# Edits to a minibinder for a Frankiaceae pentapeptide repeat protein

The target is a pentapeptide repeat-containing protein from Frankiaceae, possibly just one domain of it.

Target sequence: MKRSVTVLGRPPTCDGVPRADLTGANLTDAWLINADLAGAQLTGATLTGARLDGTNLSTAMGLTAAQVAAARGDAWTRLPNDMQRPGSWPPYDPSVDLLVEGS

Starting minibinder: SLYNMLQIKKILRKLALNLAKGKPDEAFSSAIKDLKDYLKEVKDPKDRKMIEEMIKLIKDADKARDIERRETASGGPMFILKDAKGKVYIVNAN

Predicted starting complex, target first:
């Protein structure tokens, strides 16, 4: 097995504070509205039809474009900086960072 | 609306905080009451429908009591709530 050099995608887990581990979780049609999933591990999770209205995924790990494209987001869904928003979602409204939700 | 989404978020945080205190009976009953009371003030049909669906999900989660806790590195605990059909609802105490 080849060991890859970790750049910034996998911060170390603090002692005694387990991170939210949703690896392989079946979140089909789940309600994630207003949930804070920053730092959550989503590798292999199924997000088909999941409601991501206002969900914070900005530092989620293992999140792929395919997972996001299968889900239902809104203008206030926050994604990792390097991830393209699906064209089917409303445009991102950055006012959510100031007021929780846009106008 | 902006105000409606903020109030819903506050109710969901309180649900998660009560679960974190080991008070699931109070957590579910207060969240349902708060959402029903708030629904009386909400006029936007989209927001009303969302709140009605949330009440149903929380009632179904209360009946099932399938509650999983996850800790987060930077926030409060996360709770994974499932109904009897396996439908998932996630709330944070952040």
């Amino acid at each position: 097995m080849k060991r890859s050099v970790t750049v910034l995608g996998r911060p170390p887990t603090c002692d005694g504070v387990p991170r939210a581990d949703l690896t392989g979780a079946n979140l089909t049609d789940a309600w994630l509205i207003n949930a804070d999933l920053a730092g959550a591990q989503l590798t292999g999770a199924t997000l088909t039809g999941a409601r991501l209205d206002g969900t914070n995924l900005s530092t989620a790990m293992g999140l792929t474009a395919a997972q996001v494209a299968a889900a239902r987001g809104d203008a206030w869904t926050r994604l990792p900086n390097d991830m393209q928003r699906p064209g089917s979602w409303p445009p991102y409204d950055p006012s959510v960072d100031l007021l929780v939700e846009g106008s | 609306s902006l105000y409606n989404m903020l109030q819903i978020k506050k109710i969901l945080r309180k649900l998660a905080l009560n679960l974190a205190k080991g008070k699931p009976d109070e957590a579910f009953s207060s969240a349902i009451k708060d959402l029903k009371d708030y629904l009386k003030e909400v006029k936007d049909p989209k927001d009303r429908k969302m709140i009605e669906e949330m009440i149903k999900l929380i009632k179904d989660a209360d009946k099932a009591r399938d509650i999983e806790r996850r800790e987060t590195a930077s926030g409060g605990p996360m709770f994974i709530l499932k109904d009897a059909k396996g439908k998932v609802y996630i709330v944070n105490a952040n």

Every structure and outcome here is a computer prediction, and none comes from an experiment.

1. What happens when the starting binder, the first parent, takes threonine in place of Leu6, glutamate in place of Ala73 and tyrosine in place of Met78? The candidate is less likely to bind, by the model. Glu73 rests on target Val17, and Tyr78 trades packing on target Leu37 for a hydrogen bond to the Asp21 backbone. Binder Glu71 loses its backbone bond to target Ala20, and position 6 stays marginal. No single edit can be blamed.

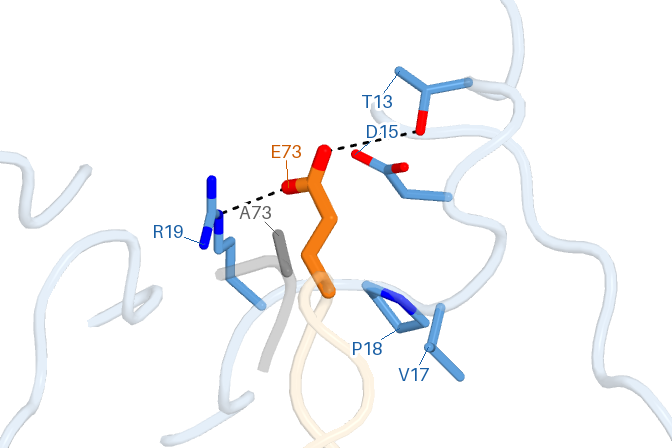
Glutamate in place of Ala73 near target Val17, Pro18 and Arg19, with the old side chain gray, the new one orange and target residues blue. Dashes in these pictures mark polar contacts in a single prediction; only those that persist from model to model count as bonds in the text.

2. What does phenylalanine in place of Tyr3 do? It is predicted to be neutral, and the parent stays. Neither ring makes lasting contact with the target from this spot in the first helix, so the hydroxyl probably has little to contribute.

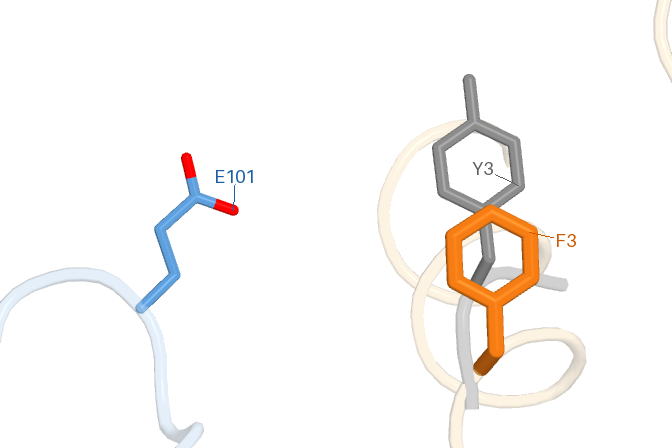
Phenylalanine in place of Tyr3, shown with target Glu101.

3. How does the binder fare with valine in place of Ile8, methionine in place of Thr72 and methionine in place of Ile90? The set is expected to reduce affinity and is dropped. Val8, like the isoleucine, only grazes target Asn34. Met72 packs against target Ala20 and Leu37, while Met90, in the third strand, adds target Leu22 and Leu27 to its contacts. The added packing leaves the outcome unexplained.

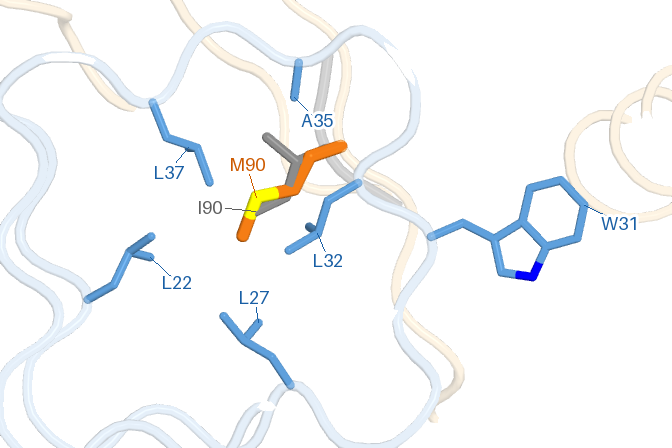
Methionine in place of Ile90 among target Leu22, Leu27, Trp31 and Leu32.

4. What follows from leucine in place of Met5, glutamine in place of Arg70 and methionine in place of Tyr89? Together they are predicted to boost binding, and this candidate becomes the parent. Met5 only brushed target Asn34, whereas Leu5 makes a backbone hydrogen bond to it and nestles against Asn34, Asp53 and Trp76. In the first strand, Gln70 still touches target Ala20 and adds a hydrogen bond to the Asp21 backbone. Met89 lies on target Trp31, as the tyrosine did. A branched leucine may anchor the first helix better than a flexible methionine, though the three edits share the credit.

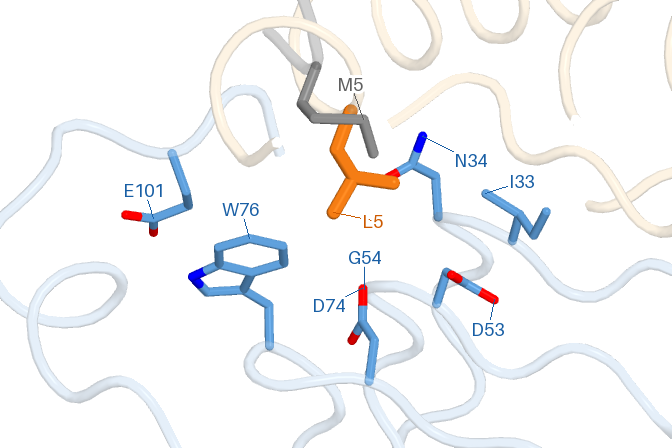
Leucine in place of Met5 beside target Asn34, Asp53 and Trp76.

5. What about isoleucine in place of Leu6, methionine in place of Ile90 and serine in place of Asn92? The result is a predicted loss, so the parent stands. Ile6 sits more firmly on target Leu99, but Met90 gives up target Leu32, Ala35 and the backbone bond to Trp31, merely packing on that residue. Binder Val88 also loses its bond to Trp31, and Ser92 lets go of target Ala35 and Asp36. Weaker backbone pairing along the third strand is a plausible cause.

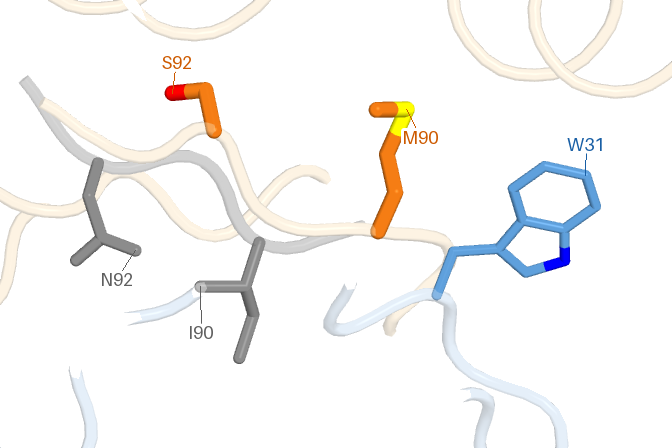
Methionine in place of Ile90 and serine in place of Asn92 with target Trp31, the old binder laid onto the new pose.

6. What is the effect of alanine in place of Leu5? This edit is predicted to be deleterious and is not kept. The backbone bond to target Asn34 survives, but a methyl group cannot reproduce the leucine's packing on Asn34, Asp53 and Trp76. With no other edit present, this is good evidence that the leucine side chain matters.

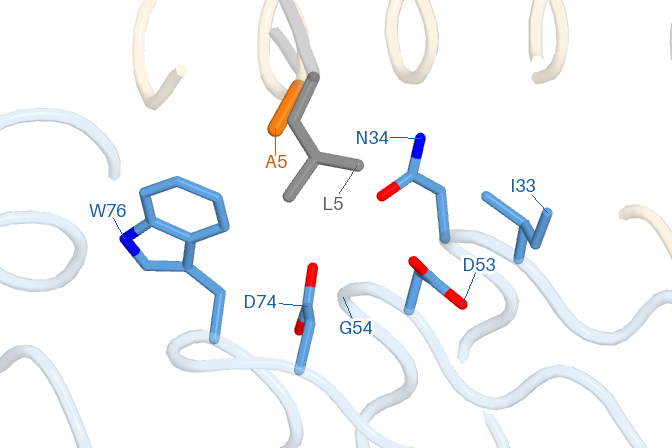
Alanine in place of Leu5 near target Asn34, Asp53 and Trp76.

7. How does lysine in place of Ala73 compare? Predicted binding is about the same, and alanine stays. This loop position had only skimmed the target. Lys73 forms a backbone hydrogen bond with target Pro18 but brings its positive charge near target Arg19, and the two effects may cancel.

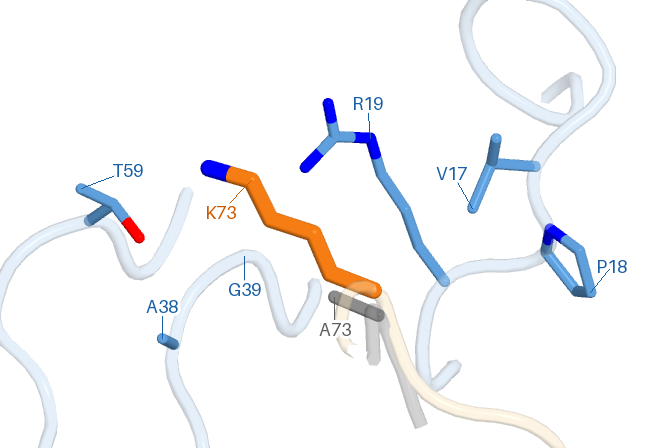
Lysine in place of Ala73 near target Pro18 and Arg19.

8. What comes of arginine in place of Lys9, leucine in place of Ala73 and alanine in place of Val88? The model expects no real change in affinity, and the parent is retained. Arg9 leans on target Asn34 as lysine did, and Leu73 remains peripheral. Ala88 loses packing on target Leu27 and Ala30 but preserves the backbone bond to Trp31, which suggests that the backbone counts for more than the side chain here.

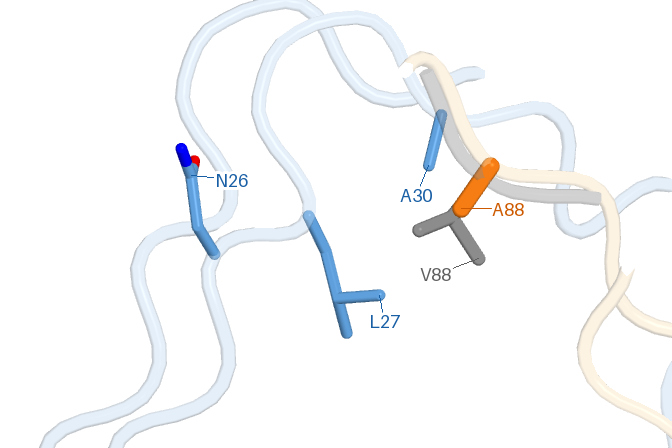
Alanine in place of Val88 beside target Asn26, Leu27 and Ala30.

9. How does a candidate do with glutamate in place of Lys9, isoleucine in place of Leu57 and phenylalanine in place of Asn94? It is less likely to bind, by the model, and is set aside. Glu9 still meets target Asn34, and Ile57, in the third helix, still meets target Trp31. The terminal Phe94 cannot replace the asparagine's hydrogen bond to target Asp36. The pose also shifts, parting binder Leu5 from target Asp53. The lost bond or the reversed charge near an acidic surface could be responsible.

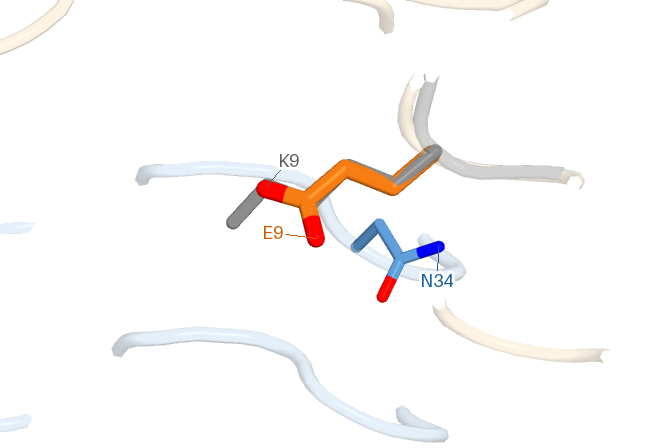
Glutamate in place of Lys9 beside target Asn34, the old binder laid onto the new pose.

10. What results from methionine in place of Leu57, leucine in place of Gln70 and tryptophan in place of Met89? These edits are predicted to diminish binding and are discarded. Trp89 stays on target Trp31, but Met57 and binder Met50 both come away from it. Leu70 touches target Ala20 yet has no polar group to offer the Asp21 backbone. Either the rearrangement around Trp31 or that missing bond may explain the drop.

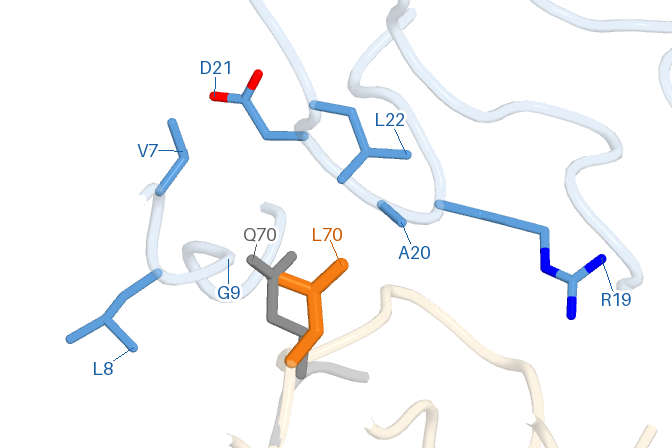
Leucine in place of Gln70 near target Ala20, Asp21 and Leu22.

11. What happens with methionine in place of Leu5, arginine in place of Lys9 and phenylalanine in place of Gln70? The combination is expected to reduce affinity, leaving the parent as it is. Met5 packs on target Ile33, Asp53 and Trp76 but loses its hold on Asn34, and Phe70 forfeits the bond to target Asp21. Arg9 keeps its contact with Asn34 and was tolerated in candidate 8, so the other two edits are likelier causes.

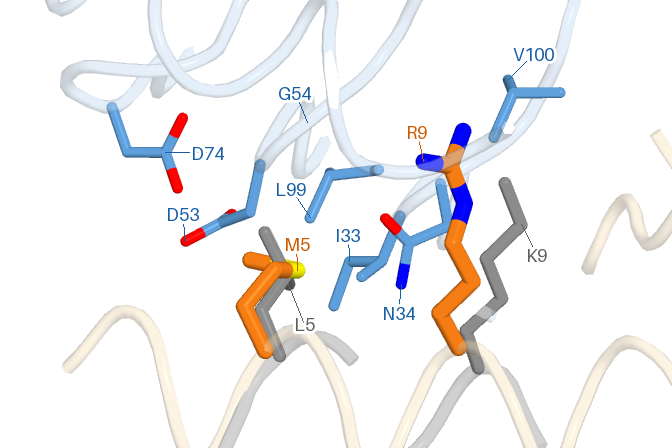
Methionine in place of Leu5 and arginine in place of Lys9 near target Ile33, Asn34 and Asp53.

12. What does leucine in place of Asn92 do? It is expected to enhance affinity, and the candidate becomes the parent. Asn92 packed on target Ala35 and Asp36 and hydrogen-bonded to the Asp36 backbone, while Leu92 has no lasting target contact. The pose shifts: binder Gln70 now packs on target Asp21, binder Met78 reaches target Leu22, and binder Lys87 bonds to the target's Thr28 backbone, although binder Glu71 loses its bond to target Ala20. The benefit seems indirect, perhaps from reseating the third strand. Simply removing the asparagine may not suffice, since the candidate with serine here was a predicted loss.

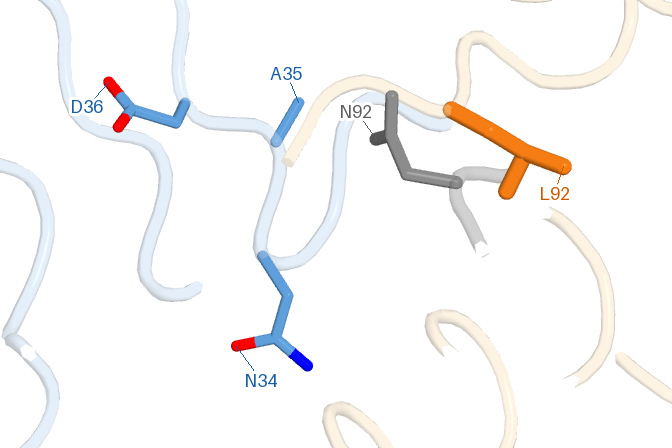
Leucine in place of Asn92 near target Asn34, Ala35 and Asp36.

13. How does the binder respond to lysine in place of Leu5, glycine in place of Gln70 and isoleucine in place of Val91? The set is predicted to be deleterious and is not carried forward. Lys5 forms a salt bridge with target Asp74 and still touches Trp76, but leaves Asn34, Asp53 and Gly54. Gly70 loses contact with the target. Ile91 keeps the valine's hold on target Trp31 and Leu32 and adds Leu22 and Leu27. The new contacts apparently fail to make up for the lost ones.

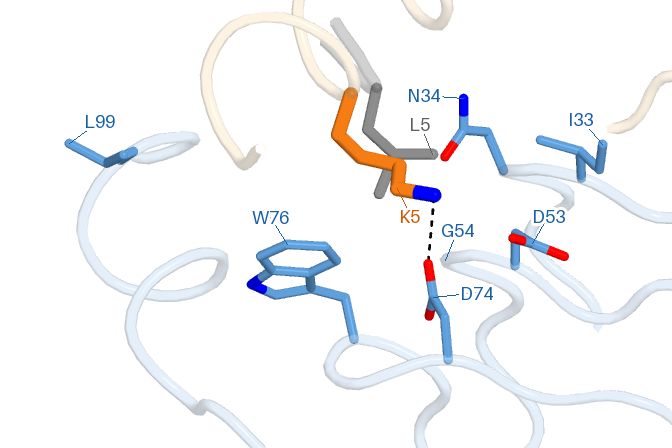
Lysine in place of Leu5 among target Asn34, Asp53, Asp74 and Trp76.

14. What about histidine in place of Leu12? The edit is predicted to be neutral, so leucine remains. From the first helix, Leu12 only brushes target Ile33 and Asn34, and histidine just grazes Ile33. Such an edge position can probably accept quite different chemistry.

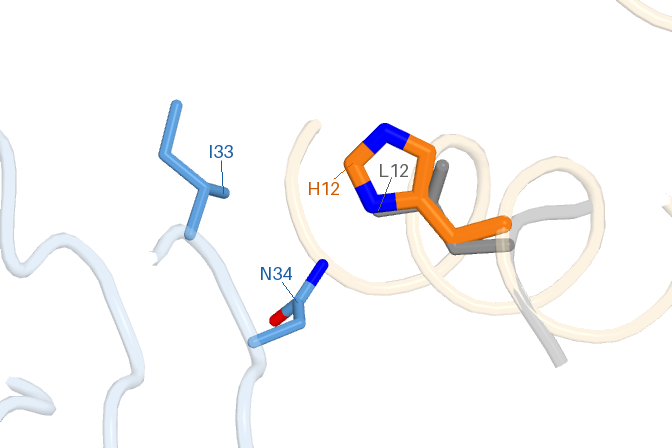
Histidine in place of Leu12 near target Ile33 and Asn34.

15. What follows from methionine in place of Leu5, phenylalanine in place of Gln70 and glutamine in place of Glu71? The outcome is a large predicted loss, and the parent holds. Met5 retains the leucine's contacts apart from target Gly54. Phe70 exchanges its packing and hydrogen bond with target Asp21 for packing on Arg19, and Gln71 gains a backbone bond to target Ala20. The loss of Asp21 may contribute, but the contacts do not account for so steep a drop.

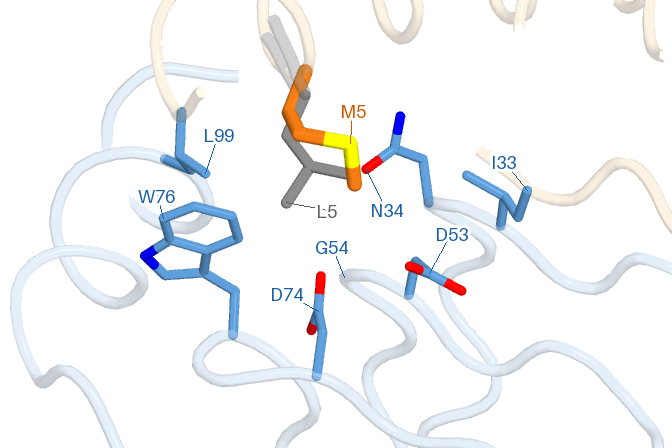
Methionine in place of Leu5 beside target Asn34, Asp53, Gly54 and Trp76.

16. How does the binder fare with arginine in place of Leu5, phenylalanine in place of Tyr38 and isoleucine in place of Gln70? The edits are predicted to diminish binding and are not adopted. Arg5 pairs with target Asp74 and packs on Asn34, Trp76 and Leu99, but gives up Asp53, Gly54 and the backbone bond to Asn34. Ile70 loses target Asp21 and only skims Leu22. Position 38, in the second helix, stays clear of the target, so positions 5 and 70 are the likely causes.

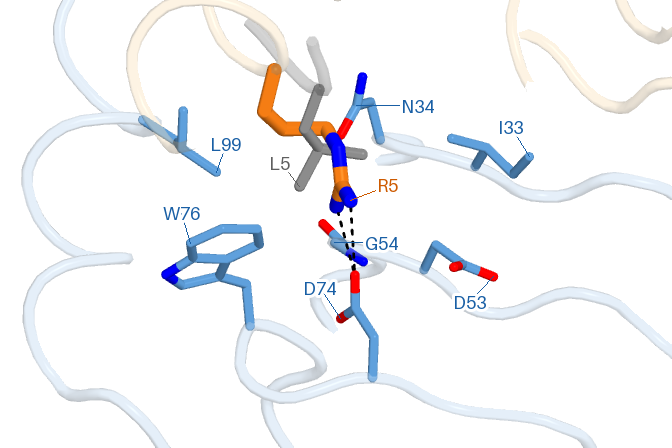
Arginine in place of Leu5 among target Asn34, Asp74, Trp76 and Leu99.

The best design overall is candidate 12, which carries Leu5, Gln70, Met89 and Leu92. By the model, it is far more likely to bind than the starting design, and its interface is predicted with confidence.

Final sequence: SLYNLLQIKKILRKLALNLAKGKPDEAFSSAIKDLKDYLKEVKDPKDRKMIEEMIKLIKDADKARDIERQETASGGPMFILKDAKGKVMIVLAN

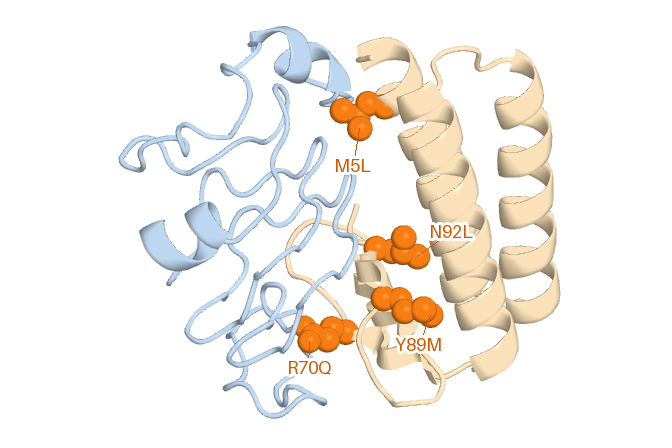
The whole final complex, with the target pale blue, the binder pale orange and the side chains that differ from the start as orange spheres.

The predictions favor a binder that surrounds target Trp31. Binder Met50, Glu53, Met54 and Leu57 supply mostly nonpolar packing against it, and Glu53 also pairs with target Arg51. Binder Met89 and Val91 hydrogen-bond to the Trp31 backbone, and Lys87 and Ala93 extend the bonding to target Thr28 and Asp36. Leucine is favored at binder position 92, apparently for its effect on the pose.

On one flank, the predictions favor leucine at binder position 5, a branched nonpolar side chain that fits against target Asn34, Asp53, Gly54 and Trp76, with binder Leu2 and Leu6 resting on target Leu99. On the other, they favor glutamine at binder position 70, whose amide can bond to the target's Asp21 backbone, although that position was never edited alone. Binder positions 3, 12 and 73 appear tolerant of the single edits tried.

The predictions argue against shrinking binder Leu5 or trading its fit for a salt bridge to target Asp74. Nonpolar residues or glycine at binder position 70, and methionine at position 90, also look best avoided, though that evidence comes only from combined edits.